# A nanobody against a DUF6883 domain-containing protein

The target was a DUF6883 domain-containing protein from Cytophagales, possibly a single domain of it, and the binder was a 117-residue nanobody.

Target sequence: MRLPPPYLITESKLTGYLLKFRDQDDKSNYLGQAGYTLDNWELLLADLLRLVETNDAVLDKPSVYGQSYQVIGELTGPTGRKLSVKTIWMLDIDEEKTKFITLYPNK

Starting nanobody: QLQLVESGGGLVQAGGSMRLSCAASGSIIGSFMGWHRQAPGKQRELVAAIFPGGTYYDDSVKGRFTISRDNTKNTVYLQMNSLKVEDTAVYYCARLGRRGEWLRLYWGQGTQVTVSS

The predicted pose of the binder on its target:
Amino acid sequence: MRLPPPYLITESKLTGYLLKFRDQDDKSNYLGQAGYTLDNWELLLADLLRLVETNDAVLDKPSVYGQSYQVIGELTGPTGRKLSVKTIWMLDIDEEKTKFITLYPNK
Amino acid sequence: QLQLVESGGGLVQAGGSMRLSCAASGSIIGSFMGWHRQAPGKQRELVAAIFPGGTYYDDSVKGRFTISRDNTKNTVYLQMNSLKVEDTAVYYCARLGRRGEWLRLYWGQGTQVTVSS
């Protein structure tokens, strides 16, 4: 099943979380392996939006904010390196909006 | 209110050149602008982008395609040289938009590029 548009990601998720170094649960070193950096964060945005549009979703876990879904797919970074990722999205049932939550390496 | 209109597509022989244009209804200064393409039976892919941090090109088009912009005309261009049959696709212009704290891409209608051997 495909998650319905619109697909929404906050800038803070990209520049303040995914691409910002953190002492715990750091995503920036992993994403940096494919060349994603704070200087090119828009490329990560574009690829995440493509990923959710072009891959099927699997139900994840319910939350107080709506239903979350897993979308597994491939990011192709600016260096050409490919990362297999599991992305987590929240579908707001009443508003039919699909919101990005986080990502993990797949496996 | 934001509109993107692609033009310049058509039929071209392999080895030829073509320039695509994307006219925006508003200022493109400081904006991420991208060219994507979708070939028959394939997923849409980012081909080239221009943004404050620089430019990006997919490996399949490096050295052949050049993205540029004219801020006075609010227009983004894709110069395509040494075209190959594999470049046949619908080419879409995209712009990063903001709605509150949420980001999304806005798309034009697309322009067909067909490269014949």

All structures and binding outcomes were predicted by computer, and none was measured. Numbering runs sequentially along each chain and follows no antibody scheme.

The starting design relied heavily on CDR3, its third binding loop. There, Arg98 formed a salt bridge with target Glu11, and Trp102 lay against target Leu8, Ile9, Thr10 and Lys99. Binder Leu103 made a backbone-to-backbone hydrogen bond with target Ile9 and nestled against target Glu11, Trp41 and Leu45. Binder Leu96 and Leu105 covered a helical surface of the target, the former at Trp41 and Leu45, the latter at Ala46 and Leu49.

Phe32 of CDR1 and Phe51 and Tyr56 of CDR2 gathered around target Leu43. In the framework, Gln43 touched target Thr54 and Arg44 paired with target Glu53. Each variant was made from the best design so far, called the reference, and compared with it.

## R98Q

R98Q likely made the nanobody a far looser binder than the reference, according to the predictions. The CDR3 arginine had paired with target Glu11, and glutamine offered no charge in its place. The variant could not be placed reliably on the target, so the lost salt bridge was only an inferred cause.

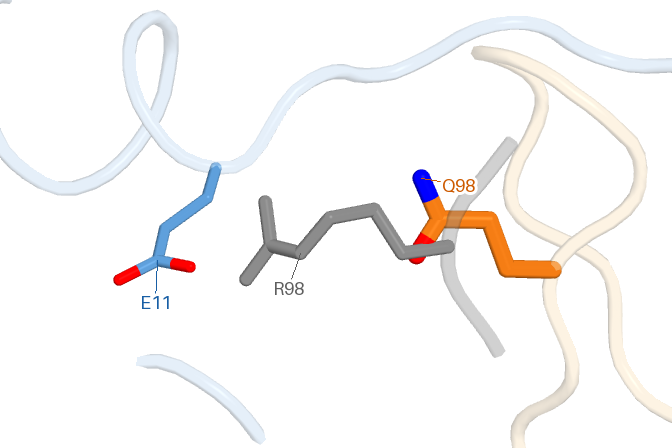
R98Q is shown beside target Glu11, with the old side chain gray, the new one orange and the target residue blue. Only one of the repeated predictions is pictured each time, with dashes for its possible hydrogen bonds; a bond that most other predictions lack is treated as absent in the text.

## G53D

Predicted affinity after G53D stood below that of the reference. The CDR2 glycine had only grazed target Asp39, whereas aspartate brought a second negative charge close to it, probably causing repulsion. The salt bridge from binder Arg44 to target Glu53 also disappeared.

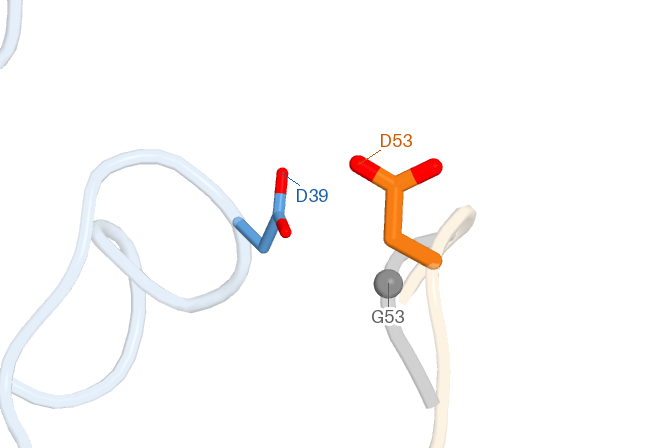
G53D is shown with target Asp39.

## L105V

With L105V, the modelled association seemed to deteriorate sharply. The CDR3 leucine had rested on target Ala46 and Leu49. The shorter valine may have failed to reach this nonpolar patch, although the variant yielded no trustworthy structure in which to check.

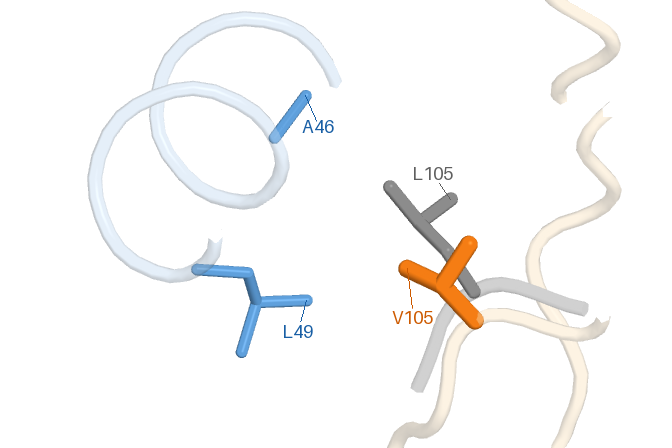
L105V appears with target Ala46 and Leu49.

## L103F

Introducing L103F left predicted binding about steady. Phenylalanine kept this CDR3 position against target Glu11, Trp41 and Leu45 but lost the backbone hydrogen bond to target Ile9. Among other shifts, binder Trp107 gained a hydrogen bond to target Glu53 as Arg44 let go of it. Gains may have offset losses, and the substitution was not kept.

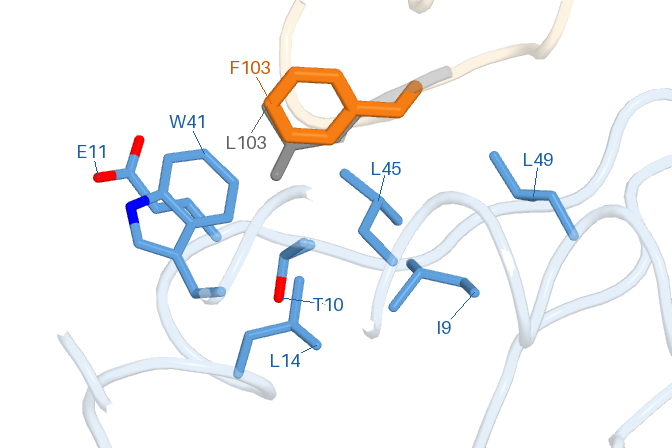
L103F is shown among target residues including Ile9, Glu11, Trp41 and Leu45.

## W102E

With W102E, the nanobody was expected to bind about as avidly as before. Of the CDR3 tryptophan's packing partners, glutamate retained only target Leu8, and binder Arg44 lost its salt bridge. A new bridge from Glu102 to target Lys97 perhaps compensated. The reference kept tryptophan.

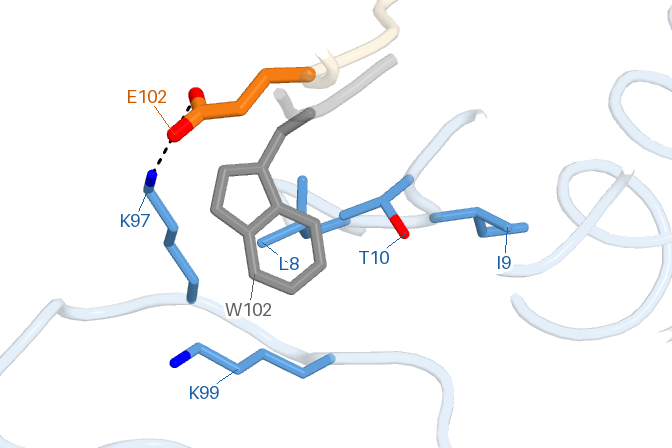
W102E appears with target Leu8, Ile9, Thr10, Lys97 and Lys99.

## L105I

L105I likely made for a looser binder, as modelled. Isoleucine still met target Leu49 but no longer Ala46, and the binder's Arg44 salt bridge was lost. Since leucine and isoleucine are isomers, the result suggested that branching mattered here as well as size.

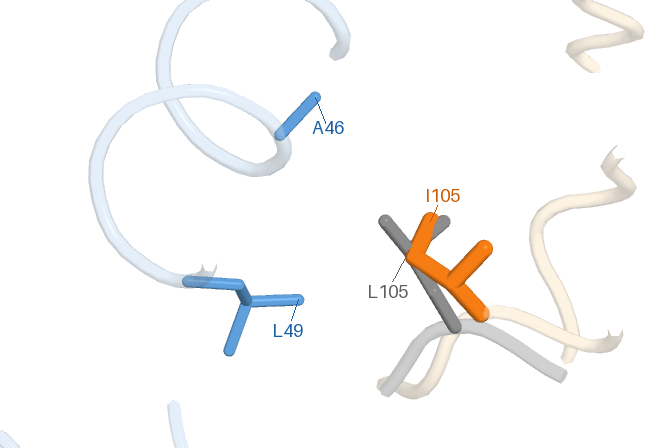
L105I is shown with target Ala46 and Leu49.

## Y56F

Computed affinity after Y56F stood roughly level with that of the reference. Both rings lay against target Leu43 and Pro78, suggesting that the hydroxyl of this CDR2 tyrosine contributed little. Binder Arg104 picked up a contact with target Leu8, but the starting design remained the reference.

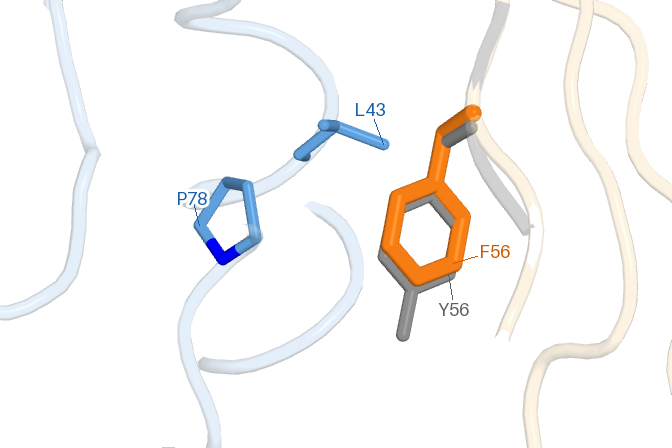
Y56F appears with target Leu43 and Pro78.

## R99L

With R99L, the predicted association seemed to improve, and this variant became the reference. Neither arginine nor leucine at this CDR3 position made lasting contact with the target, although binder Leu103 now reached target Thr10. An effect on loop shape was possible, but the contacts did not establish the cause.

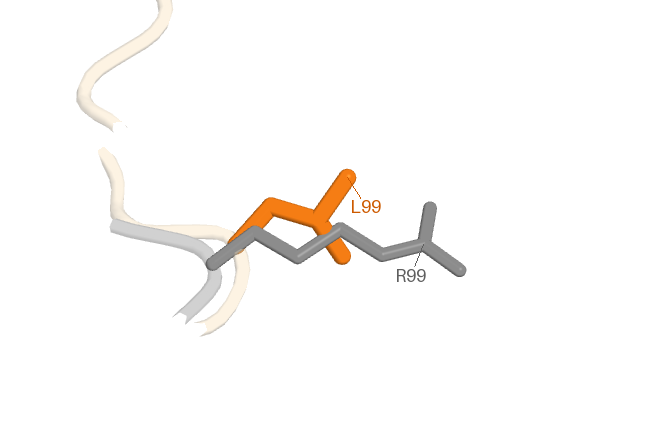
R99L is shown with no target residue near enough to draw.

## E101N

Adding E101N gave essentially steady binding in the predictions. The CDR3 glutamate had leaned on target Thr10, while asparagine merely brushed Thr10 and Glu11. Binder Phe32 and Trp107 gained contacts as Gln43 and Leu103 gave some up, apparently an even exchange. The substitution was not retained.

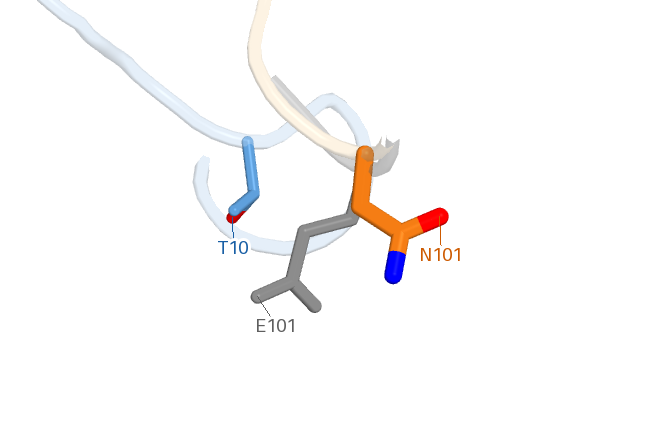
E101N appears beside target Thr10.

## Y56I

With Y56I, the nanobody was predicted to bind far less avidly. Isoleucine held on to target Leu43 but lost Pro78, and binder Leu103 slipped off target Thr10. Given that phenylalanine had been tolerated, an aromatic ring seemed necessary to span the distance from Leu43 to Pro78.

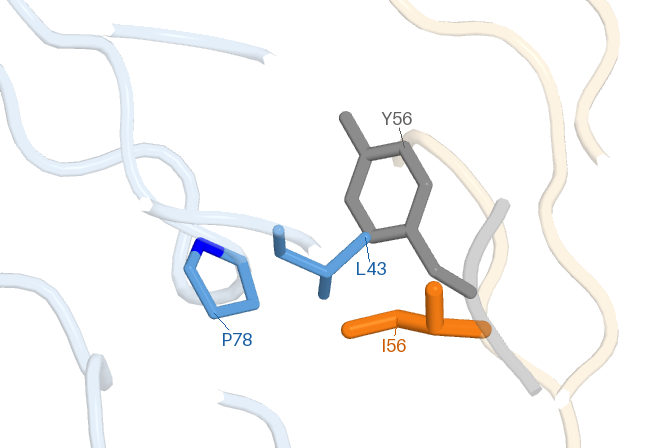
Y56I is shown with target Leu43 and Pro78.

## F51V

F51V likely produced a much looser binder, by the computed comparison. The CDR2 phenylalanine had covered target Asn40, Glu42 and Leu43, whereas valine reached only Glu42. The smaller contact surface probably explained the decline, which came despite a new contact between binder Phe32 and target Ala46.

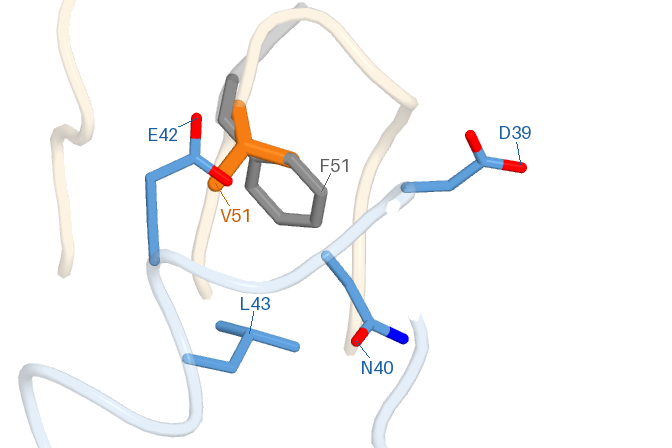
F51V appears with target Asp39, Asn40, Glu42 and Leu43.

## L96I

Predicted affinity after L96I stood above that of the reference, and the substitution was carried forward with R99L. This CDR3 side chain stayed on target Leu45 but traded Trp41 for Glu42. Binder Phe32 reached target Ala46 and binder Trp107 hydrogen-bonded to target Glu53, while Gln43 and Leu103 lost their packing against target Thr54 and Thr10, respectively. The same surrounding shifts had accompanied E101N without benefit, so the fit of isoleucine itself was the more plausible explanation.

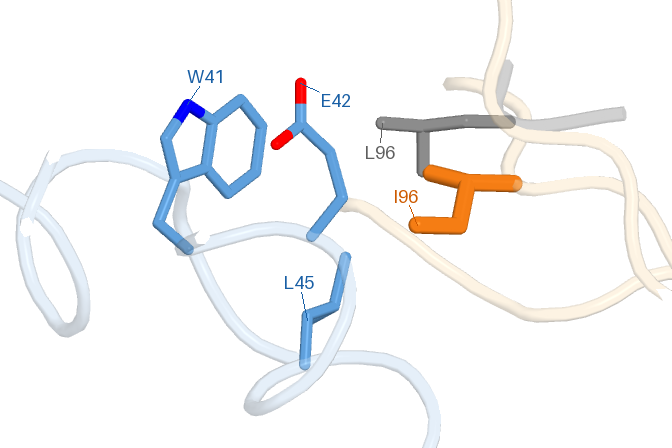
L96I is shown with target Trp41, Glu42 and Leu45.

## L103G

With L103G, the modelled association seemed to deteriorate severely, and no dependable binding arrangement emerged. Glycine removed the side chain that had lain against target Glu11, Trp41 and Leu45, and may also have loosened the backbone paired with target Ile9. The earlier tolerance of phenylalanine pointed to a need for nonpolar bulk.

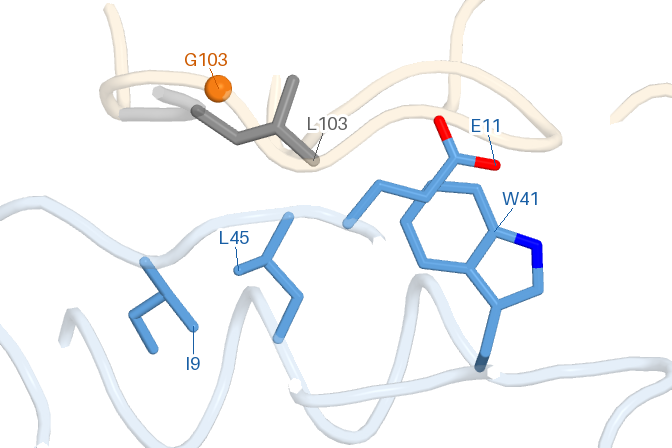
L103G is laid onto the earlier design's pose, beside target Ile9, Glu11, Trp41 and Leu45.

## F51P

Introducing F51P led to much looser predicted binding. Where the ring had covered target Asn40, Glu42 and Leu43, proline scarcely reached Glu42. As with valine, lost packing was the likely cause, perhaps compounded by proline's constraint on the backbone.

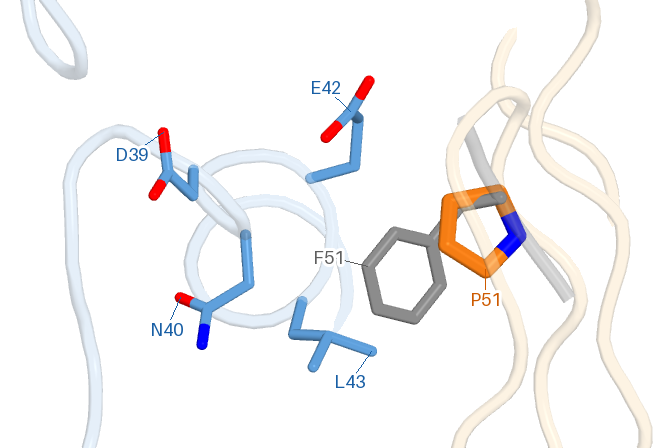
F51P appears with target Asp39, Asn40, Glu42 and Leu43.

## F51Y

With F51Y, the nanobody was expected to bind much as before. Tyrosine preserved the contacts with target Asn40, Glu42 and Leu43, supporting the inference that this site favored a broad, flat ring. Its hydroxyl brought no evident advantage, and phenylalanine stayed.

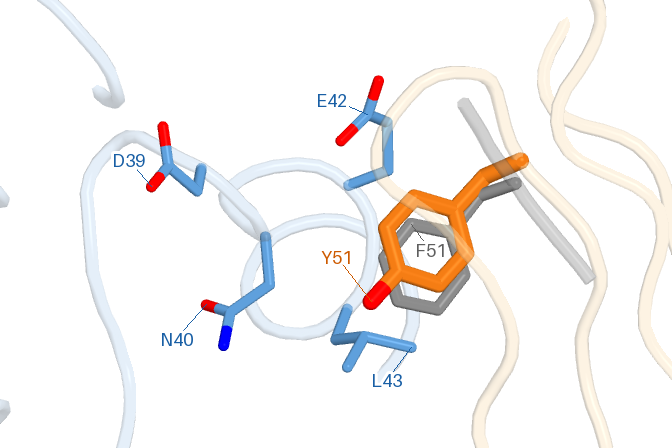
F51Y is shown with target Asp39, Asn40, Glu42 and Leu43.

## I96N

I96N likely made the binder far looser than the reference, as modelled. Isoleucine had pressed against target Glu42 and Leu45, but asparagine only skimmed Leu45. Although binder Glu101 regained its packing on target Thr10, a polar amide seemed a poor replacement for hydrocarbon against this helix.

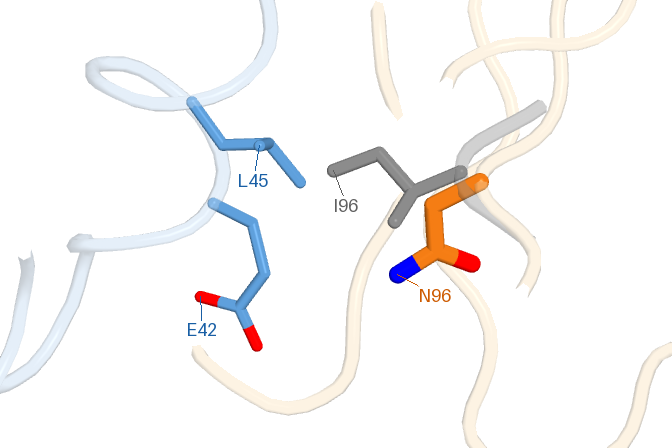
I96N appears with target Glu42 and Leu45.

## E101Q

Computed affinity after E101Q stood about level with that of the reference, which was retained. Glutamine settled against target Thr10, where glutamate had made only glancing contact with Thr10 and Glu11. Together with E101N, this suggested that neither the charge nor the packing at this position counted for much.

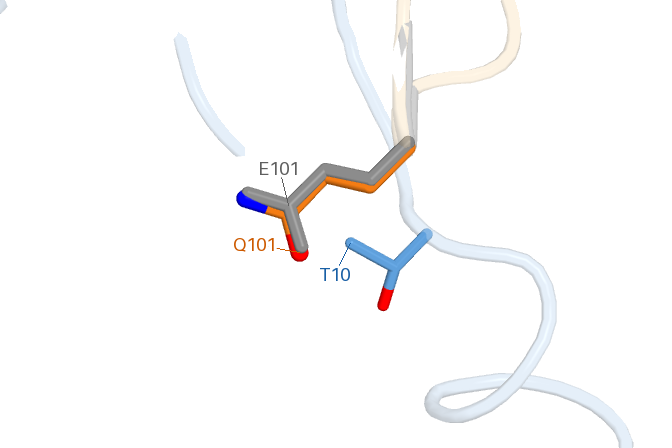
E101Q is shown beside target Thr10.

## R98L

With R98L, the predicted association seemed to weaken greatly. Leucine gave up the salt bridge to target Glu11 and found no stable contact of its own, while binder Trp107 lost its hydrogen bond. Polar and nonpolar neutral replacements had both fared badly, implicating arginine's charge and reach.

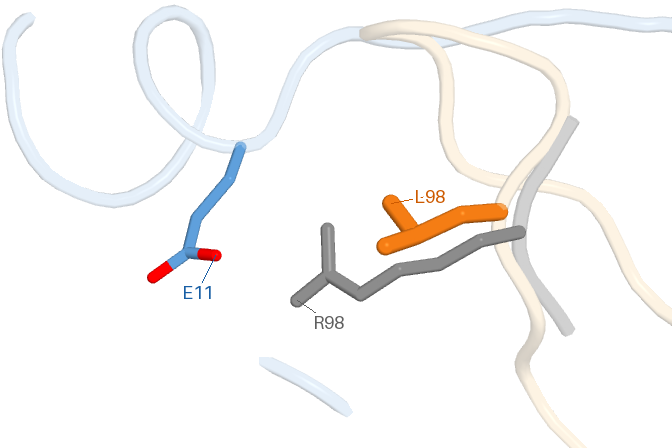
R98L appears beside target Glu11.

## L105Y

Introducing L105Y gave far looser computed binding, even though tyrosine still contacted target Ala46 and Leu49. Binder Phe32, Arg104 and Trp107 lost contacts with target Ala46, Leu8 and Glu53, respectively, while binder Gln43, Arg44 and Glu101 gained others. The larger ring may have shifted the nanobody's seating, but the contacts alone did not explain so large a decline.

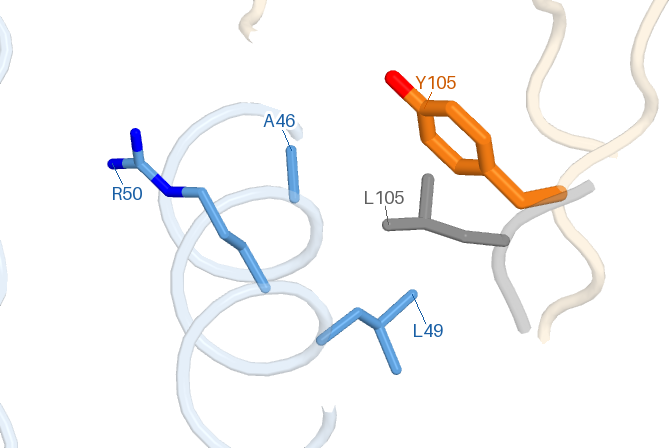
L105Y is shown with target Ala46, Leu49 and Arg50.

## The resulting design

The best design combined R99L and L96I. It was predicted to bind far better than the starting nanobody, and its interface was modelled with confidence.

Final sequence: QLQLVESGGGLVQAGGSMRLSCAASGSIIGSFMGWHRQAPGKQRELVAAIFPGGTYYDDSVKGRFTISRDNTKNTVYLQMNSLKVEDTAVYYCARIGRLGEWLRLYWGQGTQVTVSS

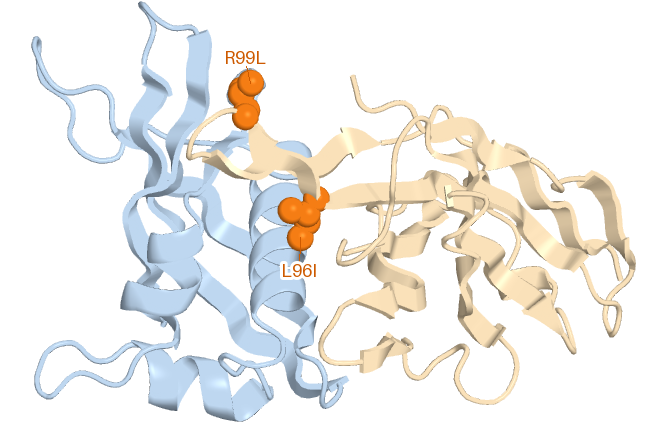
The whole complex shows the target in pale blue and the binder in pale orange, with the L96I and R99L side chains as orange spheres.

## What the target asked of a binder

The predictions favored closely fitted nonpolar side chains along the target helix from Trp41 to Leu49. Binder position 96 did best with isoleucine, position 103 accepted leucine or phenylalanine, and position 105 preferred leucine to every alternative tried. Shape preferences were local, since the same exchange of leucine for isoleucine helped at 96 and hurt at 105.

Around this core, the predictions favored arginine at binder position 98, facing target Glu11, and phenylalanine or tyrosine at positions 51 and 56, flanking target Leu43. Leucine was preferred to arginine at binder position 99 despite making no steady contact, while positions 101 and 102 tolerated the replacements tried.

The changes to avoid in the binder, by these predictions, were neutralizing position 98, removing the aromatic rings at 51 or 56, stripping the side chain from 103, placing a polar amide at 96, altering the size or branching at 105, and setting a negative charge at 53 beside target Asp39.